Side-chain swaps in a minibinder against a four helix bundle protein

The target is a four helix bundle protein from Cytophagales.

Target sequence: MDNAMEDTVNEFWVLEPGAVYEQKPNAILDKSFAFAIRIIKLHKWLHKKHIDIAPLAKQVLRSGTSIGANAEEADAAFTKKEFASKLGISLKEAKETRYWLRLLHATEYIDEAMFTSLHTDTNELMRLLIAILKTTRESLR

Starting binder sequence: MLEKIRKLYEELKEETGDPAEGFRELLKIVIKKLGLEDDAGESIFRVLFWRAKEAAKTEEGQEEFLKIIAELADI

The predicted pose of the binder on its target:
């Protein structure tokens, strides 16, 4: 994991994968915030190293940070319907982020280690969102 | 960069009278300096400000969040 990000000098409290697994409460909020920080760092790196891909880098920046933005708003929702709607948006943004990461990797703008690390995080977020949405939507019936 | 961000935050906190509103203004300034005054910057603001509101509740939370902001602002 750490080797995938060796070109970055940003070491401020980036979550260690093992530490996150020890905590369950608010897992989606904590994981999506940590992911947002990683995506901002990816954007900075792409902007410095590969200015030619800046339009795509901005797309992944928007979608990747929106996962957490919508999850935080879902947490503040007053109704289960609103909660499910906001988390549905988070899931849509996670799917889009995964697409951009695949595209960046396929075009060799990010290497295998960077891709695997971010793609794993994205898939974990998607699994959490799908599970929460399933439970919530069943309770709305 | 941390010391610059800390000094700016203290000024904004004093001007607004509220630790959370101080963070709101700080985030606007940082995002503008990053050149992200579009939907990507709005998305960044939304995810960060939710955490900033919680961080604002304690002095320890304020300092930890300032470290995050300083790292993001260092371009």
């Amino acid at each position: 994991m750490d080797n995938a990000m060796e070109d970055t000098v940003n070491e401020f409290w980036v979550l260690e994968p093992g530490a996150v697994y020890e905590q369950k409460p608010n897992a989606i909020l904590d994981k999506s915030f940590a992911f947002a920080i990683r995506i901002i760092k990816l954007h900075k790196w792409l902007h410095k190293k590969h200015i030619d891909i800046a339009p795509l880098a901005k797309q992944v920046l928007r979608s990747g940070t929106s996962i957490g933005a919508n999850a935080e708003e879902a947490d503040a929702a007053f109704t289960k319907k609103e909660f499910a709607s906001k988390l549905g948006i988070s899931l849509k943004e996670a799917k889009e982020t995964r697409y951009w990461l695949r595209l960046l990797h396929a075009t060799e703008y990010i290497d295998e280690a960077m891709f695997t690390s971010l793609h794993t995080d994205t898939n974990e977020l998607m699994r959490l969102l799908i599970a929460i949405l399933k439970t919530t939507r069943e309770s709305l019936r | 960069m941390l010391e610059k961000i800390r000094k700016l935050y203290e000024e904004l906190k004093e001007e607004t009278g509220d630790p959370a509103e101080g963070f709101r203004e700080l985030l606007k300034i940082v995002i503008k300096k990053l050149g992200l005054e579009d939907d990507a910057g709005e998305s960044i603001f939304r995810v960060l400000f939710w955490r900033a509101k919680e961080a604002a509740k304690t002095e320890e939370g304020q300092e930890e969040f300032l470290k995050i902001i300083a790292e993001l602002a260092d371009i």

All structures and binding changes described here are computed rather than measured, and reflect how a prediction model rates each variant's interface.

1. The first mutant carries W50Y in helix 3 of the binder, where the tryptophan lies against target E72, E73 and A76. Predicted binding is essentially unchanged, and the starting design remains the baseline. The tyrosine keeps both glutamates but no longer reaches A76, while binder E71 picks up target K41. A smaller aromatic ring appears sufficient to cover this patch.

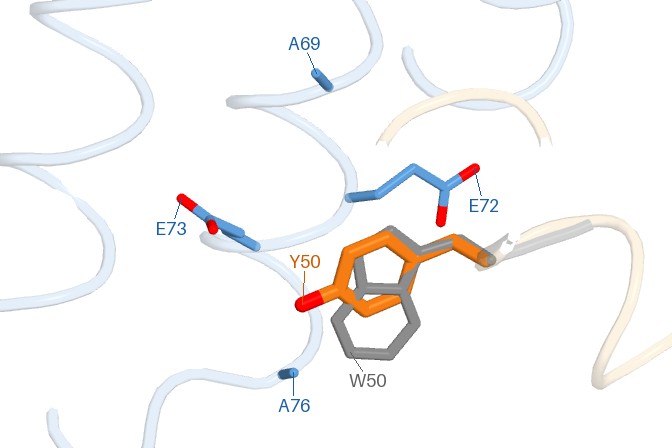
W50Y beside target A69, E72, E73 and A76, with the old side chain in gray, the new one in orange and target residues in blue. Only one of the repeated predictions is pictured each time, with dashes for its possible hydrogen bonds; the description keeps to bonds found in a majority of the models.

2. D38E+S43D+E71F alters three polar positions. Loop residue D38 forms a salt bridge with target K58, S43 in helix 3 hydrogen-bonds to target T65, S66 and the backbone of R62, and E71 in helix 4 makes a backbone hydrogen bond to target K44. The mutant is expected to be a far weaker binder and is dropped. It cannot be placed reliably on the target, so its contacts are unknown. S43D is a plausible cause, since a carboxylate cannot donate hydrogen bonds as a hydroxyl does and is costly to bury, but the other swaps may contribute.

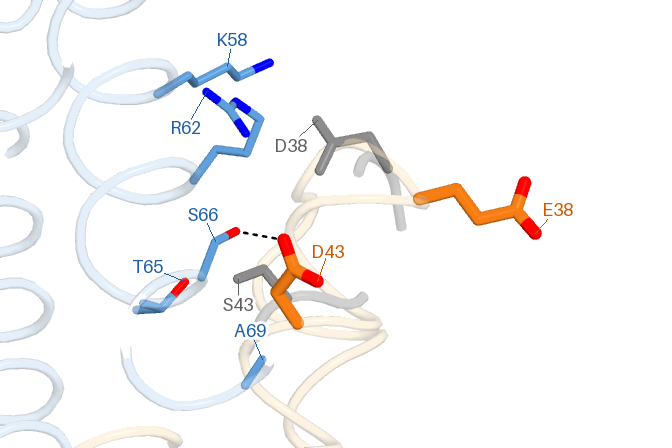
S43D and D38E with target K58, R62, T65, S66 and A69.

3. In G35A+A40G, the loop glycine only grazes target K58, whereas the helix 3 alanine nestles among target K58, L61 and R62. The pair scores below the baseline. A35 finds no lasting partner, G40 makes only faint contact, binder L36 leaves target L61, and binder S43 loses its hydrogen bonding to target S66. Removing the methyl group at 40 may loosen both the packing and the helix, although the loop may also need the flexibility of glycine at 35.

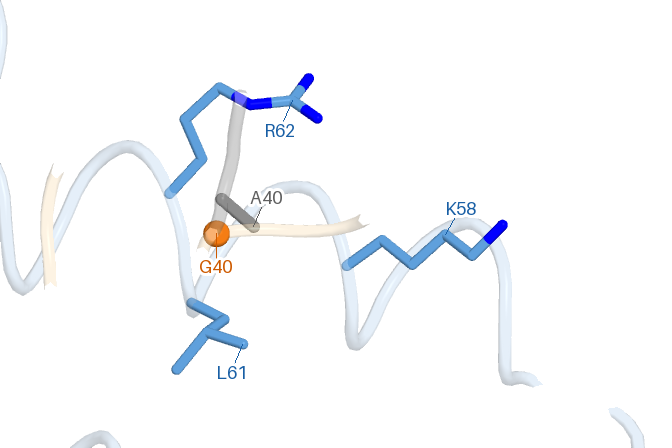
A40G with target K58, L61 and R62.

4. L48N+R51F replaces two helix 3 residues that rest on target F33. R51 also forms salt bridges with target D30 and E72 and a hydrogen bond to the backbone of L29. The predicted effect is strongly negative, and no dependable binding arrangement emerges. Asparagine is probably a poor partner for the aromatic ring, and phenylalanine cannot pair with the acids, but the two costs cannot be separated here.

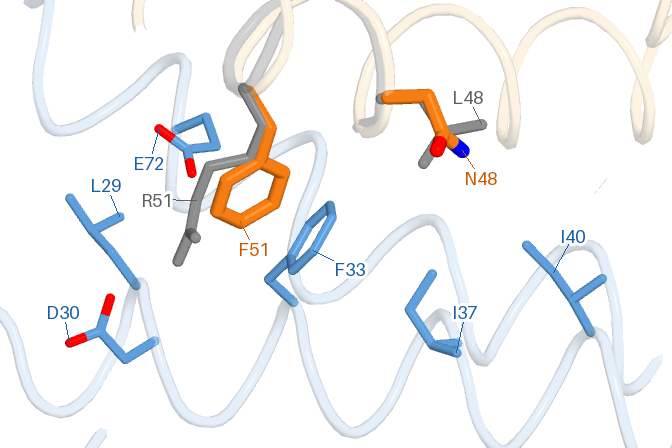
R51F and L48N, laid onto the baseline's pose, with target L29, D30, F33, I37, I40 and E72.

5. E42K reverses the charge of a helix 3 residue that has no consistent contact with the target. The mutant scores level with the baseline and is not kept. The lysine also stays unengaged, which probably explains the tolerance. New contacts of binder L36 with target K58 and binder E71 with target K41 bring no evident benefit.

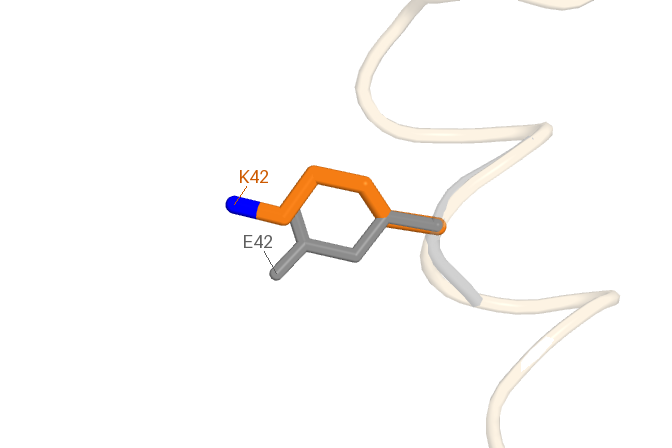
E42K, with no target residue near enough to be drawn.

6. V47A trims a helix 3 side chain that sits against target A36, G68 and A69. The swap is computed to be neutral, so valine stays. Alanine keeps target A69 and meets T65 in place of A36 and G68. This surface is made of small residues and seems to accept either compact, nonpolar side chain.

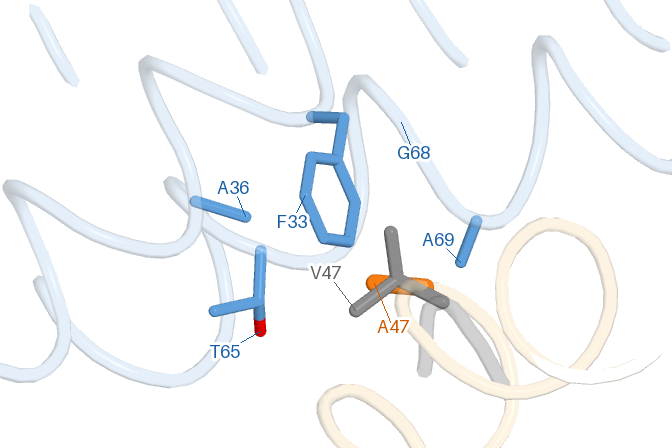
V47A with target F33, A36, T65, G68 and A69.

7. D39E+R46H also falls in helix 3. D39 leans on target R62, while R46 lies along target A69, hydrogen-bonds to N70 and forms a salt bridge with E73. This mutant is predicted to bind much more weakly. E39 still meets R62, and H46 reaches A69 and E73, but the bond to N70 is gone and a hydrogen bond replaces the salt bridge. The contacts suggest that the shorter, mostly uncharged histidine is responsible, though neither swap is tested alone.

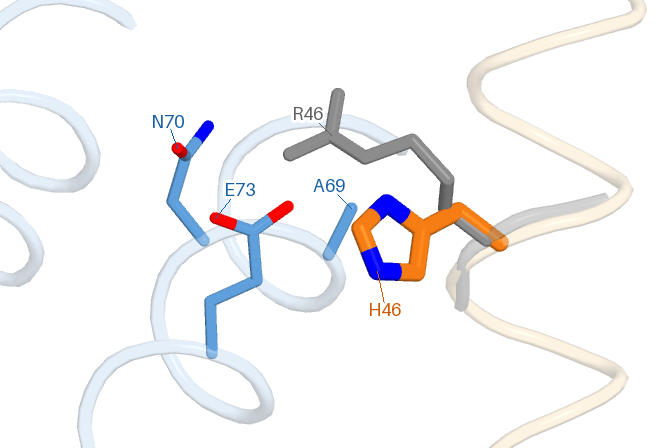
R46H with target A69, N70 and E73.

8. L36I+D74E makes conservative swaps at two loop positions: L36 touches target L61, and D74 makes a backbone hydrogen bond to target K44. Little change in binding is predicted, and the baseline stands. I36 keeps L61 and adds target H43, while E74 has no persistent contact. A small gain and loss may cancel, or neither may matter much.

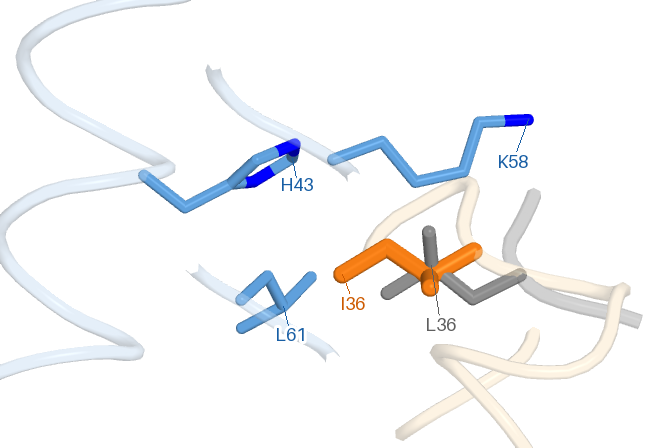
L36I with target H43, K58 and L61.

9. W50Y+K53L+L72I spans helices 3 and 4. W50 covers target E72, E73 and A76, K53 has no regular partner, and L72 touches target I40 while its backbone hydrogen-bonds to K44. The combination is predicted to bind more tightly and becomes the baseline. Y50 keeps the glutamates, L53 stays off the target, and I72 adds target I37 to the leucine's contacts. Binder L36 and E71 also gain target K58 and K41, respectively. Since W50Y alone is neutral, the benefit probably involves a better fit of isoleucine on the hydrophobic patch, an indirect effect of L53, or both.

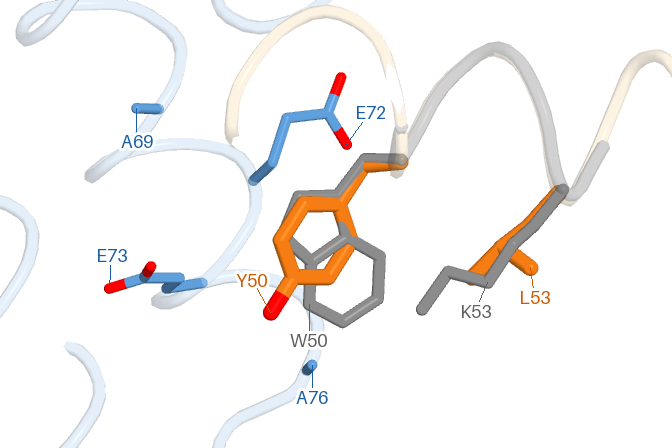
W50Y and K53L with target A69, E72, E73 and A76.

10. E37M+I44V changes a loop glutamate with no stable target contact and a helix 3 isoleucine seated against target I40, L61 and T65. The predicted effect is positive, and both swaps are carried forward. V44 retains the same partners, and M37 brushes target W13. Elsewhere, binder I68 gains target I37, and binder R51 gives up its salt bridge to target E72. The smaller valine may let the helices settle together, or methionine may suit the nearby tryptophan better than an acid does.

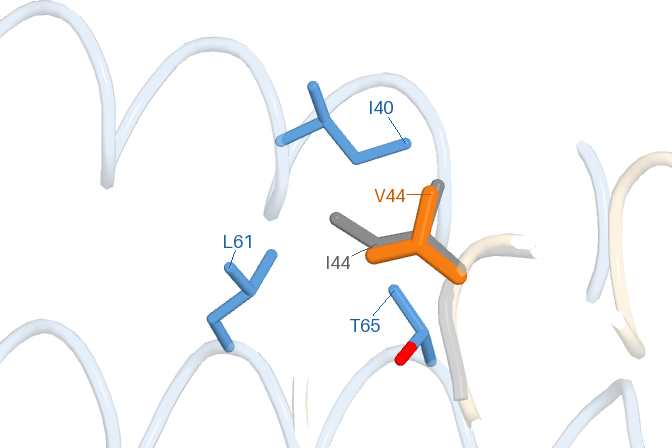
I44V, with the earlier binder laid onto the new pose, beside target I40, L61 and T65.

11. K28Y+R51L removes two positive charges. K28 in helix 2 lies against target W13, and R51 pairs with target D30 while resting on F33. The mutant scores far below the baseline. Y28 does not hold W13, and L51 keeps F33 without the salt bridge. Binder V44 also loses target T65, and binder I68 loses target F33 and I37. Either swap could be behind this wider loosening.

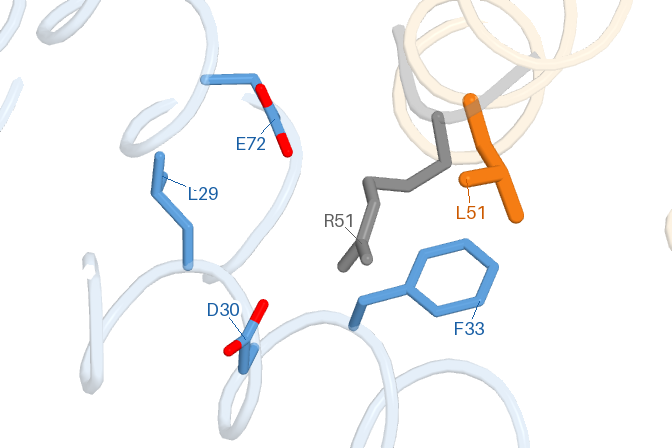
R51L with target L29, D30, F33 and E72.

12. R51L now appears alone, replacing the same arginine beside target D30 and F33. It is computed to be highly unfavorable. Leucine again keeps only F33, and binder V44 and I68 suffer the same losses, so this swap suffices for a large drop without K28Y. Hydrophobic contact at 51 is apparently not enough, and the charge pair with D30 probably helps hold the neighboring packing in register.

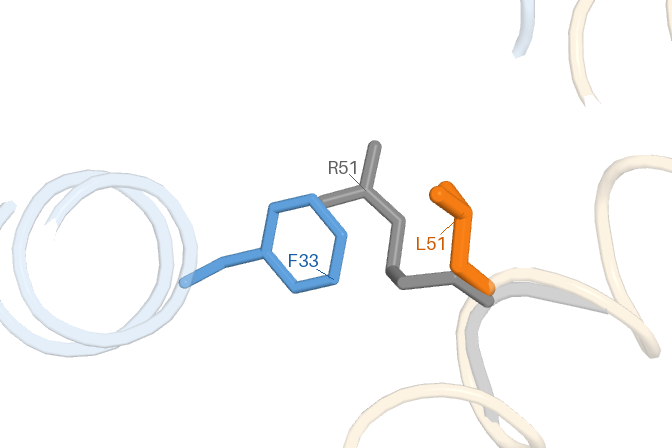
R51L, with the baseline binder laid onto the new pose, beside target F33.

13. Y50W+A52G restores tryptophan where tyrosine contacts target E72 and E73, and removes a helix 3 methyl group that has no settled target contact. The mutant is expected to bind about as well as the baseline, which is retained. W50 regains target A76, G52 remains unengaged, and the binder shifts, separating its V44 from target T65. As in the first mutant, the choice between the two rings seems to matter little.

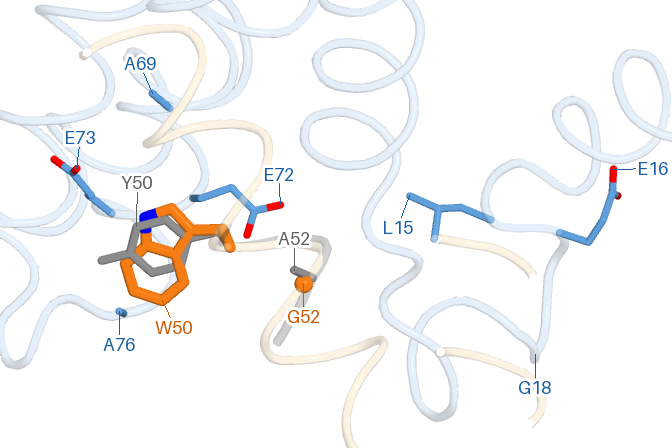
Y50W and A52G with target L15, E16, G18, A69, E72, E73 and A76.

14. In A40M+I68R+E71A, A40 sits among target K58, L61 and R62. In helix 4, I68 contacts target F33 and I37, and E71 has a salt bridge to target K41 and a backbone hydrogen bond to K44. Much weaker binding is predicted. The binder moves, M40 loses R62, R68 loses I37, and A71 only skims K41. Binder I72 gains target K41, but binder D74 loses its hydrogen bond to target K44. Crowding at 40, a charge on a hydrophobic patch and the missing salt bridge are all plausible causes.

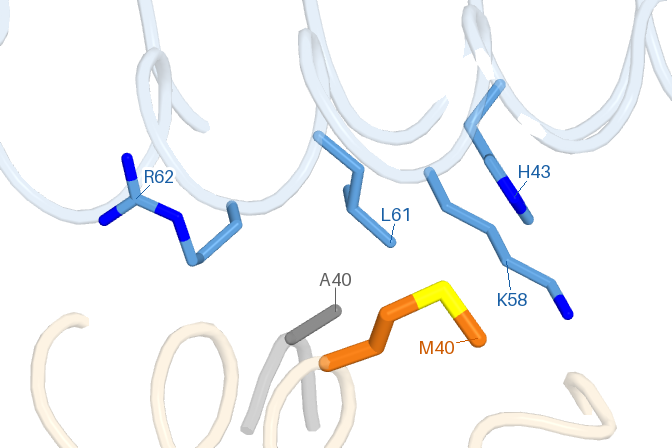
A40M with target H43, K58, L61 and R62.

15. L36M+V44I changes the loop leucine that touches target K58 and L61, and the valine that touches target I40, L61 and T65. The pair is computed to be strongly unfavorable. M36 keeps only L61, while I44 keeps the valine's partners. The binder repositions, its S43 losing packing against target R62 and its I68 losing target I37. Isoleucine at 44 is accommodated in earlier baselines, so the size of the drop may reflect M36 or crowding between the two near L61.

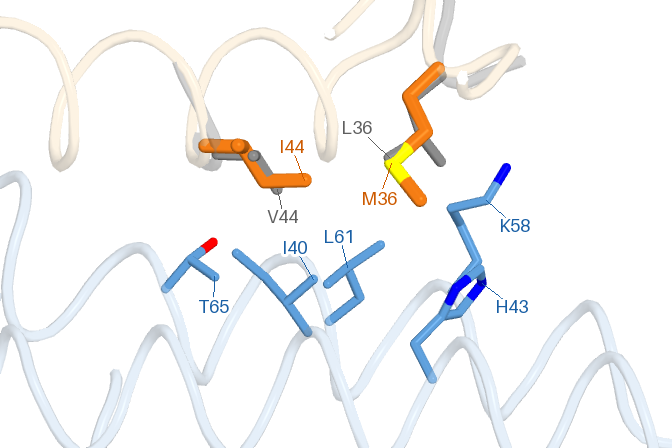
V44I and L36M with target I40, H43, K58, L61 and T65.

16. L34M replaces a helix 2 leucine that makes no sustained contact with the target. The mutant is expected to be a stronger binder and is adopted. M34 just reaches target I40. Binder I72 gains target K41, binder D74 trades its backbone hydrogen bond to target K44 for a salt bridge, and binder V44 loses target T65. The methionine's slight contact hardly explains the gain, which may come from an adjustment around the end of helix 4.

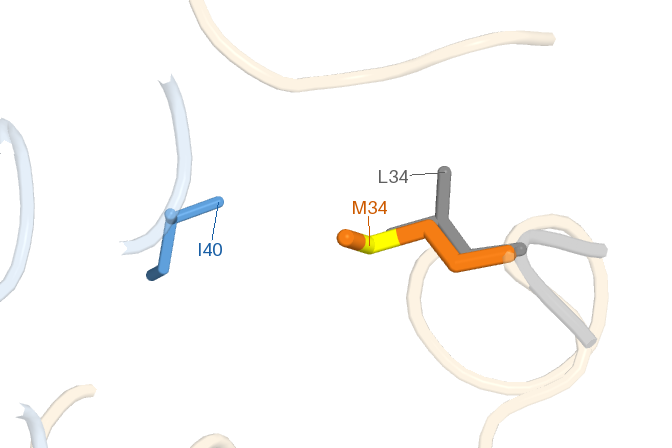
L34M with target I40.

The best design carries L34M+E37M+I44V+W50Y+K53L+L72I and is predicted to bind far more tightly than the starting design, with a confidently modelled interface.

Final binder sequence: MLEKIRKLYEELKEETGDPAEGFRELLKIVIKKMGLMDDAGESVFRVLFYRALEAAKTEEGQEEFLKIIAEIADI

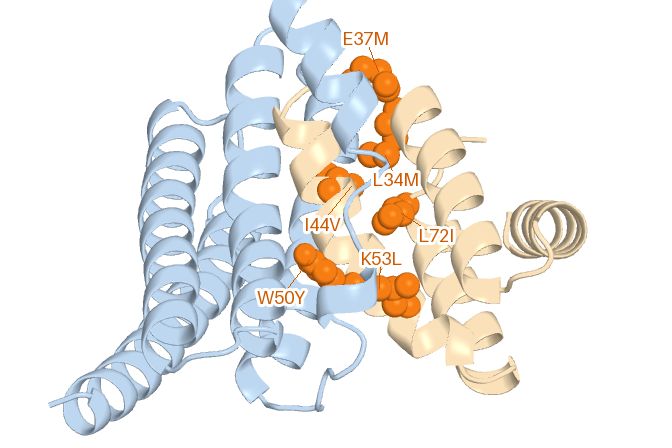
The final complex, with the target in pale blue, the binder in pale orange and side chains that differ from the start as orange spheres.

The predictions favor a binder that lays helix 3 along the target, with compact side chains at the closest approach and charge pairs alongside. The clearest requirement is arginine at binder position 51, facing target D30 and F33. Evidence from combined swaps also supports arginine at 46 for target E73, serine at 43 for target T65 and S66, and alanine at 40 and valine at 44 around target L61. Binder position 47 accepts valine or alanine, and 50 accepts tyrosine or tryptophan.

Around this helix, the favored design covers target F33, I37 and I40 with isoleucines at 68 and 72, and pairs binder D38, E71 and D74 with target K58, K41 and K44, respectively. It keeps leucine at 36, has methionine at 34, and surrounds target W13 with helix 2, M37 and F45. The predictions argue most directly against removing the charge at 51. With less certainty, they also disfavor histidine at 46, an acid at 43, glycine or a long side chain at 40, methionine at 36 together with isoleucine at 44, and polar or charged residues at 48 and 68.